Designing a minibinder for a YhcH/YjgK/YiaL family protein

The target is a YhcH/YjgK/YiaL family protein from Sporomusaceae.

Target sequence: MFLSRIANLEQDKFILTDKLHTGLEYLSQADWAKIPDGRHEIDGRNYVIISTYTVEPQEDRQPEAHKKYIDIQYIIEGEELIGYADHSQAGELKEQLSDKDLYFYRSVDNETYLQVSAGSYAVFYPWDIHRPNCQSVAGAKVRKAVVKVLYTK

Starting binder sequence: SPLGVFPPEQGEVLRNFDRDINDAIRAIVARNPDAKTDPAVLRDVQARIADRVESFVQRQLEHGVSLTDEQVAALKAAALEKLMAYIRSQ

Predicted starting complex, target first:
Amino acid sequence: MFLSRIANLEQDKFILTDKLHTGLEYLSQADWAKIPDGRHEIDGRNYVIISTYTVEPQEDRQPEAHKKYIDIQYIIEGEELIGYADHSQAGELKEQLSDKDLYFYRSVDNETYLQVSAGSYAVFYPWDIHRPNCQSVAGAKVRKAVVKVLYTK
Amino acid sequence: SPLGVFPPEQGEVLRNFDRDINDAIRAIVARNPDAKTDPAVLRDVQARIADRVESFVQRQLEHGVSLTDEQVAALKAAALEKLMAYIRSQ
């Protein structure tokens, strides 16, 4: 897991794998007022999902992971909490939707909540369990871009 | 039915919705047992169910399925109907 702000992109590129650079550059250059919500292709290894939603209580959200894609979760507007735990802290697998690259857990141990706001990005690798869309402020609306980066060896 | 705005090829969306929203209703009502008797609690639960429909729509989008505003409104209406039926059965 890696938490930063898009303003740090040029510094973060020194540390982060080249596989993340295209997605982060897209996020840094996007004119969000002109891009509608929905799925947008970036290239053969990267696509982005832009959505708007109301955050929910933590107890209403499920911890999840992805095996094929790395998430870059970028807050366009608003703020949320994202729960984080390492895969070694996973409880029982609740549901596996391999065709959708989605794995839900009943619980996780030692969860840490990340406060993220407009201009923040969080990277979740396949071994990072995350609980997104959790409320920091009840009833708040969030607009978020999630870049999916194909994870291949 | 309001769900008539879904074409037959989107039947999987409706099946996934039915499963996910019924699970959410059960969990949220269990954590808010006064929903049957307290109108303020009921209104809060109704709002949380509507927010869960938004999360379901977000998930469909992540899997390449865009839903129209009419379809989203139909899912919200169906979710509230399911909630009220569930509460009455308690």

All structures and binding outcomes here are computed predictions, not laboratory measurements.

How does the starting binder, the first parent, respond to Arg31→His + Glu54→Thr?

Result: The mutant is predicted to bind far worse. In the parent, Arg31 on helix 1 forms salt bridges with target Glu59 and Asp60, while Glu54 on helix 3 hydrogen-bonds to target Thr54. Shorter, largely uncharged replacements probably cannot maintain these links, though the mutant has no reliable placement to inspect.

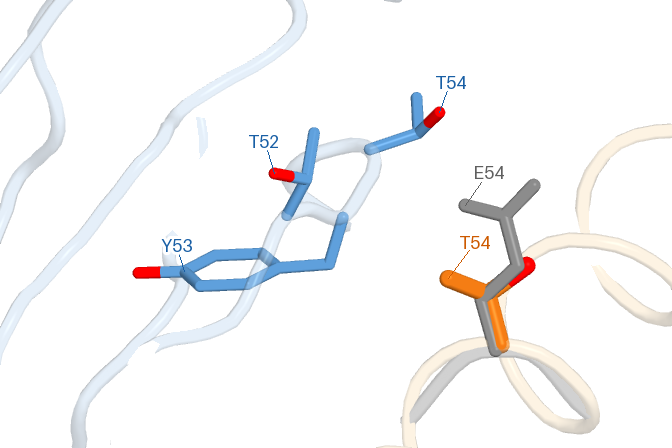
Glu54→Thr overlaid on the parent's pose near target Tyr53 and Thr54, with the old side chain gray, the new one orange and target residues blue. Here and below, any dashes link polar atoms that lie close in one sampled model; the description keeps to bonds found in a majority of the models.

What does Asn16→Asp do on the binder's helix 1?

Result: It is predicted to stabilize the complex greatly. Asn16 only grazes target Lys100, whereas the similarly sized but negative aspartate forms a salt bridge with it. Binder Glu12 gains a bridge to the same lysine, suggesting that charge pairing with this target residue drives the gain. This mutant becomes the parent.

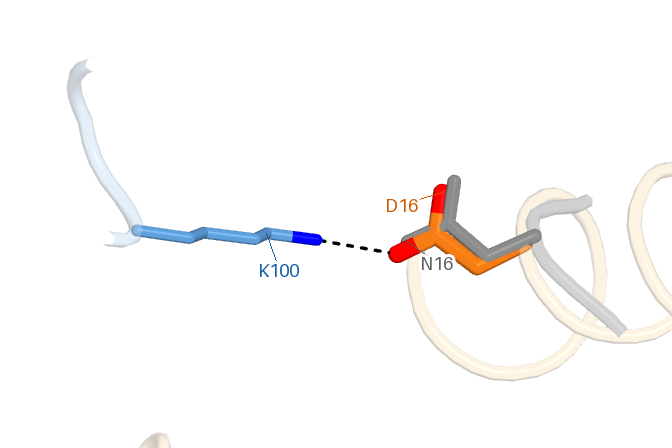
Asn16→Asp beside target Lys100.

How does Arg31→Lys + Leu61→His compare with this parent?

Result: It scores far below the parent, with no dependable binding arrangement. Binder Arg31 bridges target Glu59 and Asp60, and Leu61 on helix 3 rests against target Gly38 and Ile49. Lysine keeps the charge but offers fewer hydrogen bonds, while histidine brings polarity to a nonpolar patch. Either could be responsible.

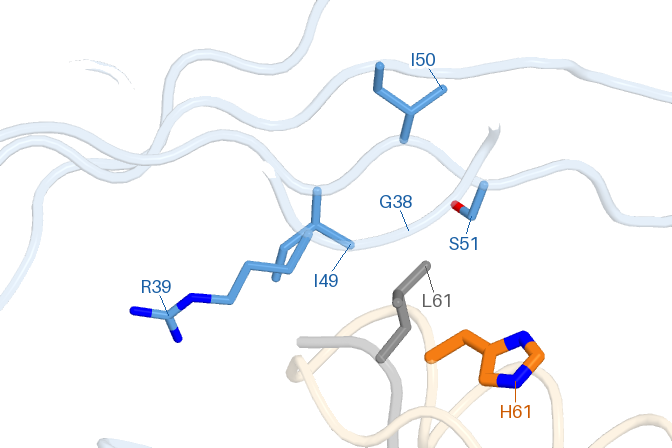
Leu61→His near target Gly38, Ile49 and Ser51.

What follows from Gln58→Thr + Arg59→Trp on helix 3?

Result: By the model, binding is much less likely. The parent's Gln58 hydrogen-bonds to target Ser51 and Asn133 and lies against target Tyr53. Its Arg59 pairs with target Glu64 and touches target Leu102. Threonine has less reach and tryptophan cannot form a salt bridge, but their actual contacts remain uncertain.

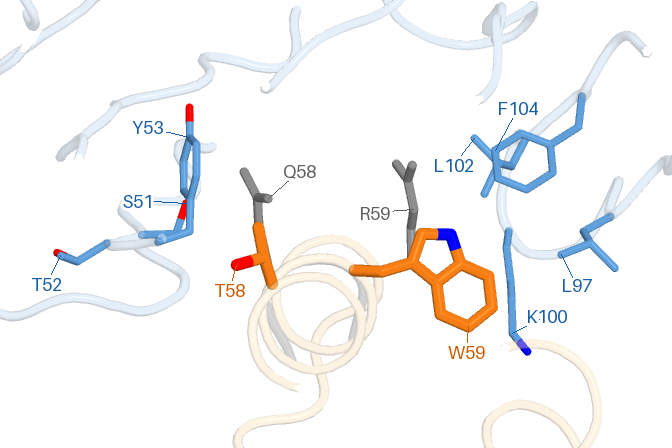
Gln58→Thr + Arg59→Trp near target Ser51, Tyr53, Leu102 and Phe104.

Where does the binder with Arg48→Asn + Arg59→Tyr rank?

Result: It comes out far behind in the prediction and sits differently on the target. Arg48 on helix 3 bridges target Glu59 and Asp60, whereas Asn48 merely brushes target Arg106. Binder Tyr59 contacts target Lys100 and Leu102 but lacks the bridge to target Glu64. Losing both charged anchors plausibly lets the binder shift.

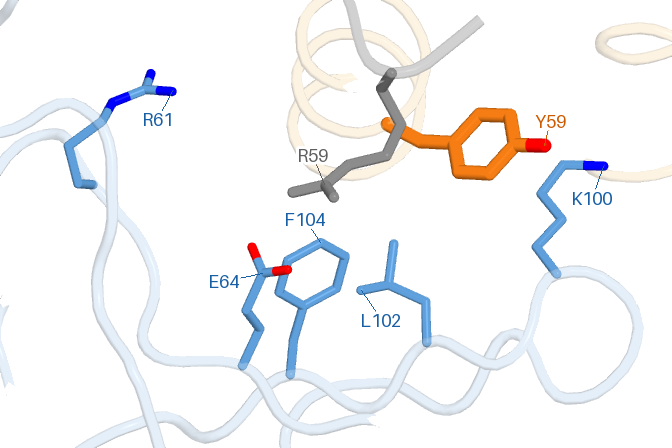
Arg59→Tyr among target Arg61, Glu64, Lys100 and Leu102.

What happens when Arg52→Asp reverses a charge on helix 3?

Result: This change is predicted to destabilize the complex severely, leaving no trustworthy pose. The parent's Arg52 hydrogen-bonds to the backbone of target Asp60. Aspartate's side chain cannot donate that bond, and the acidic target residues Glu56 and Asp60 probably repel it.

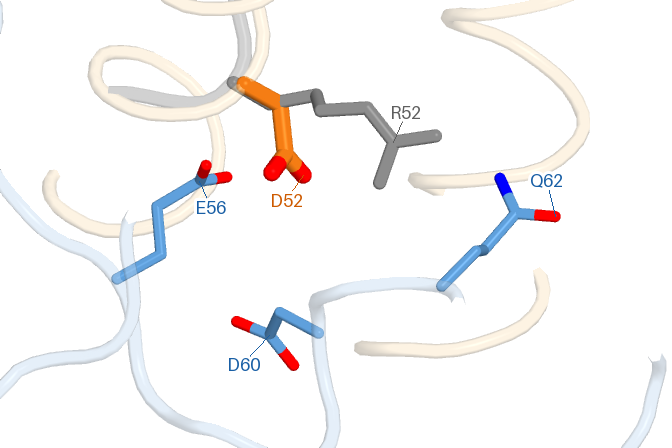
Arg52→Asp overlaid on the parent's pose near target Glu56, Asp60 and Gln62.

How does the binder fare with Glu12→Gln + Glu62→Gln?

Result: It scores far below the parent and cannot be placed with confidence. Binder Glu12 bridges target Lys100, although it also lies near the like-charged target Asp99. Binder Glu62 rests on target Ile49. Glutamine preserves size while removing charge, so losing the lysine pairing is a plausible cause, though neither change is tested alone.

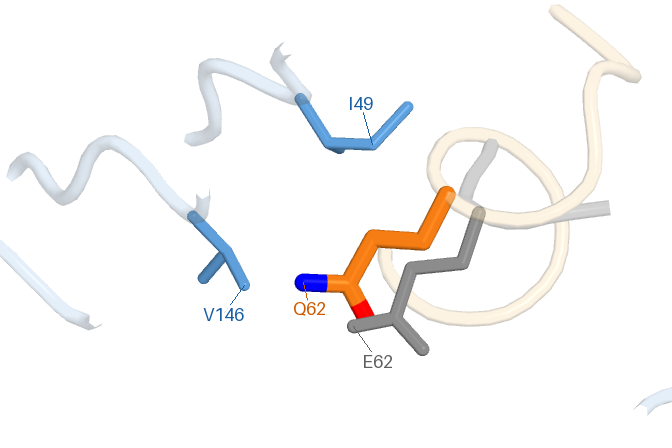
Glu62→Gln overlaid on the parent's pose near target Ile49 and Val146.

What is the effect of Arg31→Trp + Arg59→Glu in the binder?

Result: Predicted binding is far worse, with no clear arrangement of the partners. Tryptophan cannot reproduce Arg31's salt bridges to target Glu59 and Asp60. Glutamate at binder position 59 would face target Glu64, probably turning attraction into repulsion. Any benefit from the nearby positive target Arg61 appears insufficient.

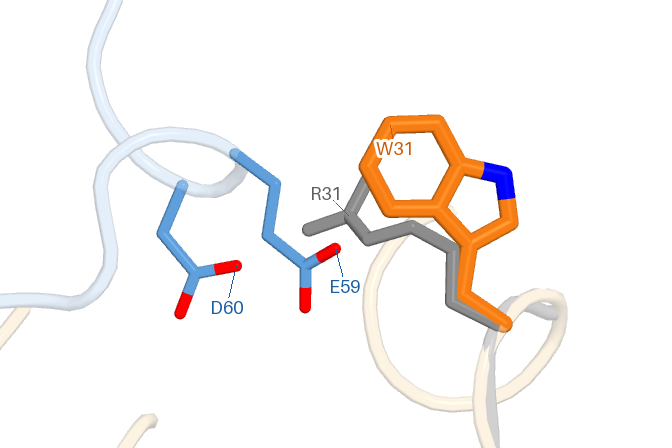
Arg31→Trp overlaid on the parent's pose beside target Glu59 and Asp60.

Does Gln58→Met + Arg59→Ala help or hinder the binder?

Result: The mutant falls far behind in the prediction, and its pose is unresolved. Methionine lacks the amide that Gln58 offers target Ser51 and Asn133. Alanine has neither the charge to pair with target Glu64 nor, probably, the length to reach target Leu102. The two effects cannot be separated.

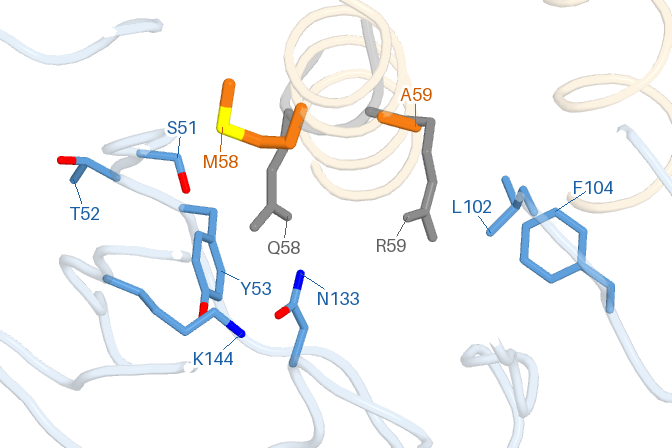
Gln58→Met + Arg59→Ala near target Ser51, Tyr53, Leu102 and Asn133.

What does Glu54→Trp + Leu61→Arg do on helix 3?

Result: The model finds binding much less likely and settles on no convincing complex. The parent's Glu54 hydrogen-bonds to target Thr54 and bridges target Lys141, roles that suit a carboxylate better than a bulky ring. Arginine would also put a charge where binder Leu61 covers target Gly38 and Ile49.

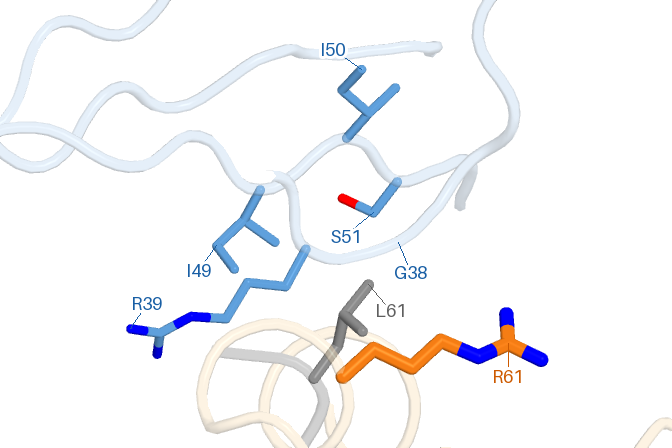
Leu61→Arg overlaid on the parent's pose near target Gly38, Arg39 and Ile49.

How does the binder respond to Arg48→Pro alone?

Result: The change is predicted to destabilize the complex greatly, and no reliable pose emerges. Arg48 lies against target Pro57 and bridges target Glu59 and Asp60. Proline removes the charge and may also distort helix 3, so the loss could reflect folding as well as contacts.

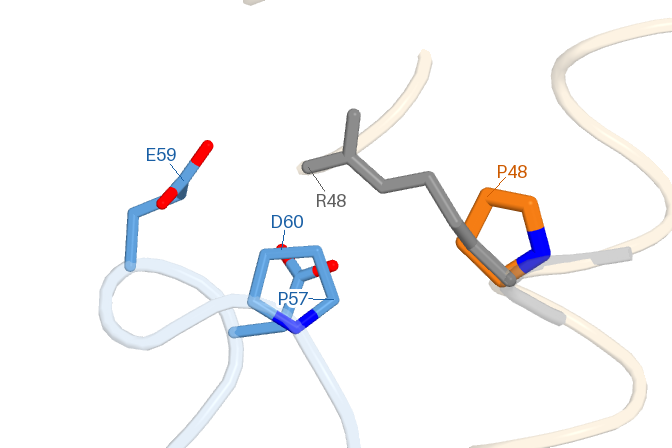
Arg48→Pro near target Pro57, Glu59 and Asp60.

What comes of Asp23→Glu + His63→Phe, on helices 1 and 3?

Result: The mutant is predicted to bind better. Binder Asp23 has no consistent partner, but the longer glutamate reaches target Lys94 in a salt bridge. Phe63 gives up histidine's hydrogen bond to the backbone of target Lys100, stays against that residue and adds nonpolar contact with target Leu102. Either change may supply the gain, and both enter the new parent.

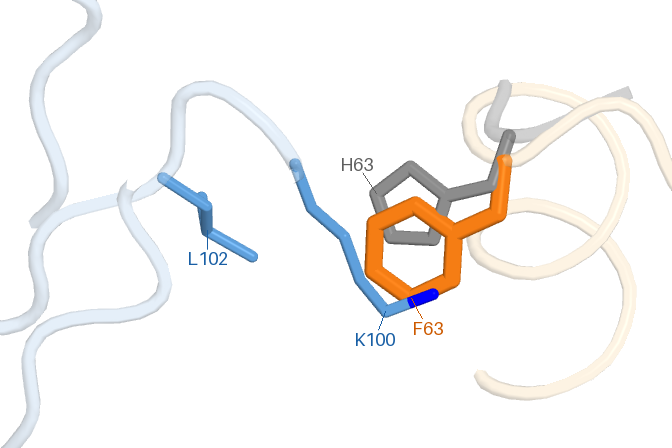
His63→Phe beside target Lys100 and Leu102.

How does Arg48→Leu + Glu62→Arg compare with this parent?

Result: It scores far below the parent, without a credible bound position. Leucine suits a helix but cannot replace Arg48's bridges to target Glu59 and Asp60. The parent's Glu62 now lies near target Glu64, so arginine might relieve repulsion there, but any such benefit fails to rescue the pair.

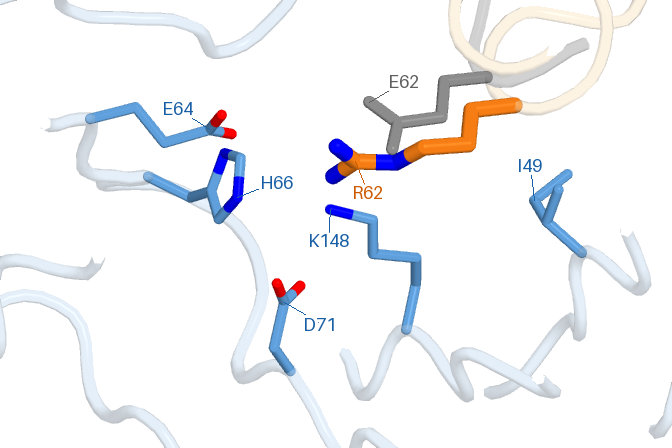
Glu62→Arg overlaid on the parent's pose near target Ile49, Glu64 and Lys148.

What happens to the binder with Gly4→Ala + Asp51→Ala?

Result: It comes out ahead in the prediction and becomes the parent. The contacts do not explain why: binder position 4, in a loop, has no lasting target contact before or after, and position 51 on helix 3 touches target Thr54 either way. Alanine may favor the helix or remove an unhelpful charge near target Glu56, but neither change is isolated.

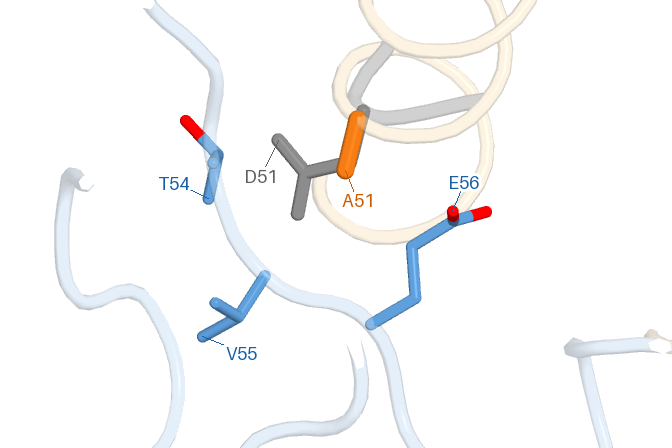
Asp51→Ala near target Thr54, Val55 and Glu56.

Where does Arg52→Lys + Gln58→Ile leave the binder?

Result: It scores about level with the parent, which is retained. Lys52 keeps the hydrogen bond to the backbone of target Asp60 and adds a bridge to target Glu56, though it sits near the positive target Arg61. Ile58 loses the hydrogen bonds to target Ser51 and Asn133 but still lies against target Ser51 and Tyr53. That packing may suffice, or the lysine may offset a loss.

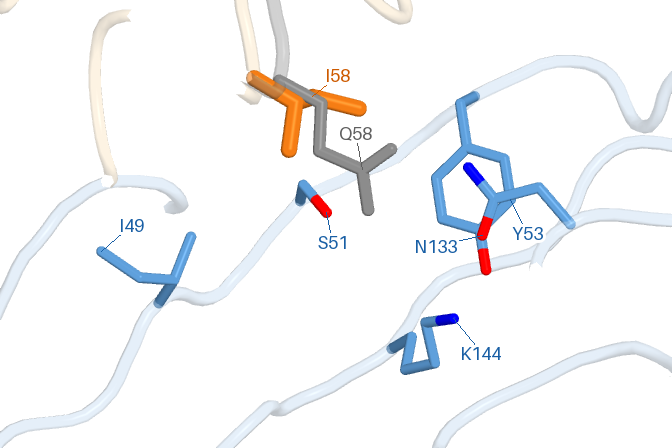
Gln58→Ile among target Ser51, Tyr53 and Asn133.

What does Gln58→Asn do to the binder on its own?

Result: The mutant is predicted to bind worse. Asparagine keeps the amide but is one carbon shorter. It still touches target Ser51, yet loses the hydrogen bonds to target Ser51 and Asn133 and the contact with target Tyr53, suggesting that reach matters here.

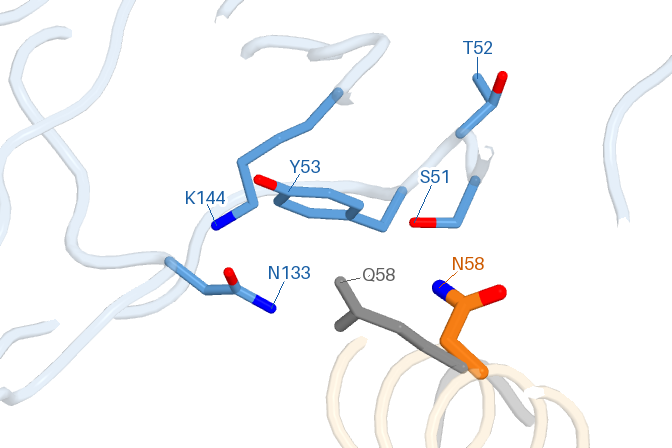
Gln58→Asn near target Ser51, Tyr53 and Asn133.

How does Gln58→His fare at the same position?

Result: It scores below the parent. Histidine touches and hydrogen-bonds to target Ser51 but loses target Asn133 and Tyr53. Its rigid ring apparently cannot span the site as glutamine does.

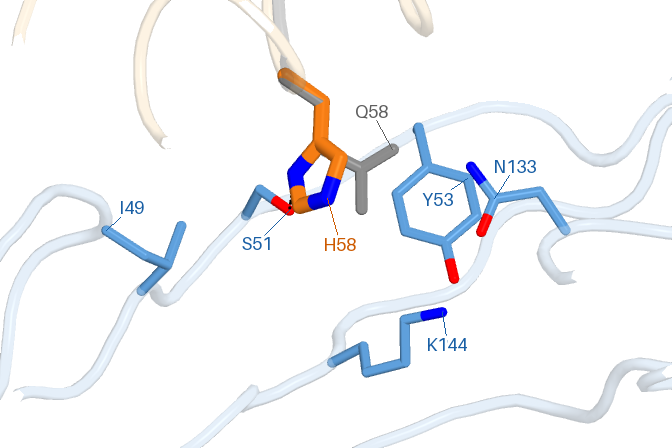
Gln58→His near target Ile49, Ser51, Tyr53 and Asn133.

What is the effect of Ile28→Val + Ala51→Gly, on the binder's helices 1 and 3?

Result: The mutant is predicted to bind far worse than the parent. Binder Ile28 rests against target Asp60, which the smaller valine scarcely reaches. Binder Ala51 contacts target Thr54, whereas glycine loses that contact and only skims target Glu56. Looser packing is a plausible cause, and glycine may also weaken helix 3, but the two changes cannot be judged separately.

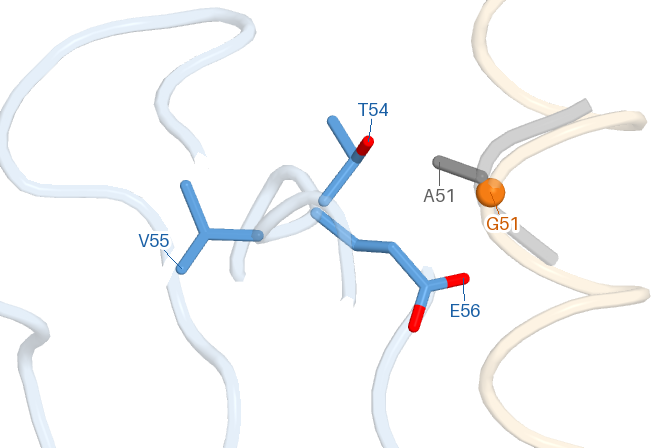
Ala51→Gly near target Thr54, Val55 and Glu56.

The best design overall carries Gly4→Ala + Asn16→Asp + Asp23→Glu + Asp51→Ala + His63→Phe. It is predicted to bind far better than the start, with a confidently modelled interface.

Final binder sequence: SPLAVFPPEQGEVLRDFDRDINEAIRAIVARNPDAKTDPAVLRDVQARIAARVESFVQRQLEFGVSLTDEQVAALKAAALEKLMAYIRSQ

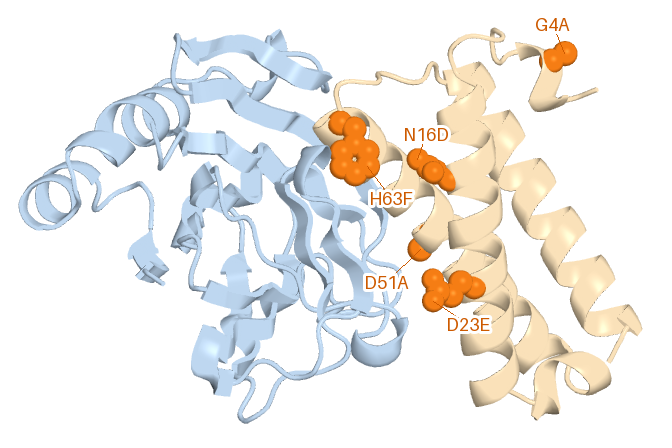
The final complex, with the target pale blue, the binder pale orange and side chains that differ from the start shown as orange spheres.

The predictions favor a binder that matches the target's charges patch by patch. Binder Arg31 and Arg48 pair with target Glu59 and Asp60, and binder Arg59 with target Glu64. Binder position 52 suits a positive hydrogen-bond donor, arginine or possibly lysine. On helix 1, Arg19 meets target Glu95 and Glu23 meets target Lys94. Binder Asp16 gives the clearest single gain, although its bridge to target Lys100 is not among the final design's contacts.

Along helix 3, the favored design uses Glu54 to hydrogen-bond to target Thr54, Ser55 to target Glu56 and Arg61, and Gln58 to target Ser51 and Asn133. Position 58 also appears to benefit from touching target Tyr53. Nonpolar binder side chains complete the fit: Ile28 against target Asp60, Ala51 against target Thr54, Leu61 against target Gly38 and Ile49, and Phe63 against target Lys100 and Leu102.

The predictions disfavor aspartate at binder position 52, proline at 48, and asparagine or histidine at 58. They also caution against replacing binder Arg31, Glu54, Arg59 or Leu61, neutralizing positions 12 and 62, or trimming Ile28 to valine and Ala51 to glycine, though that evidence comes only from paired changes.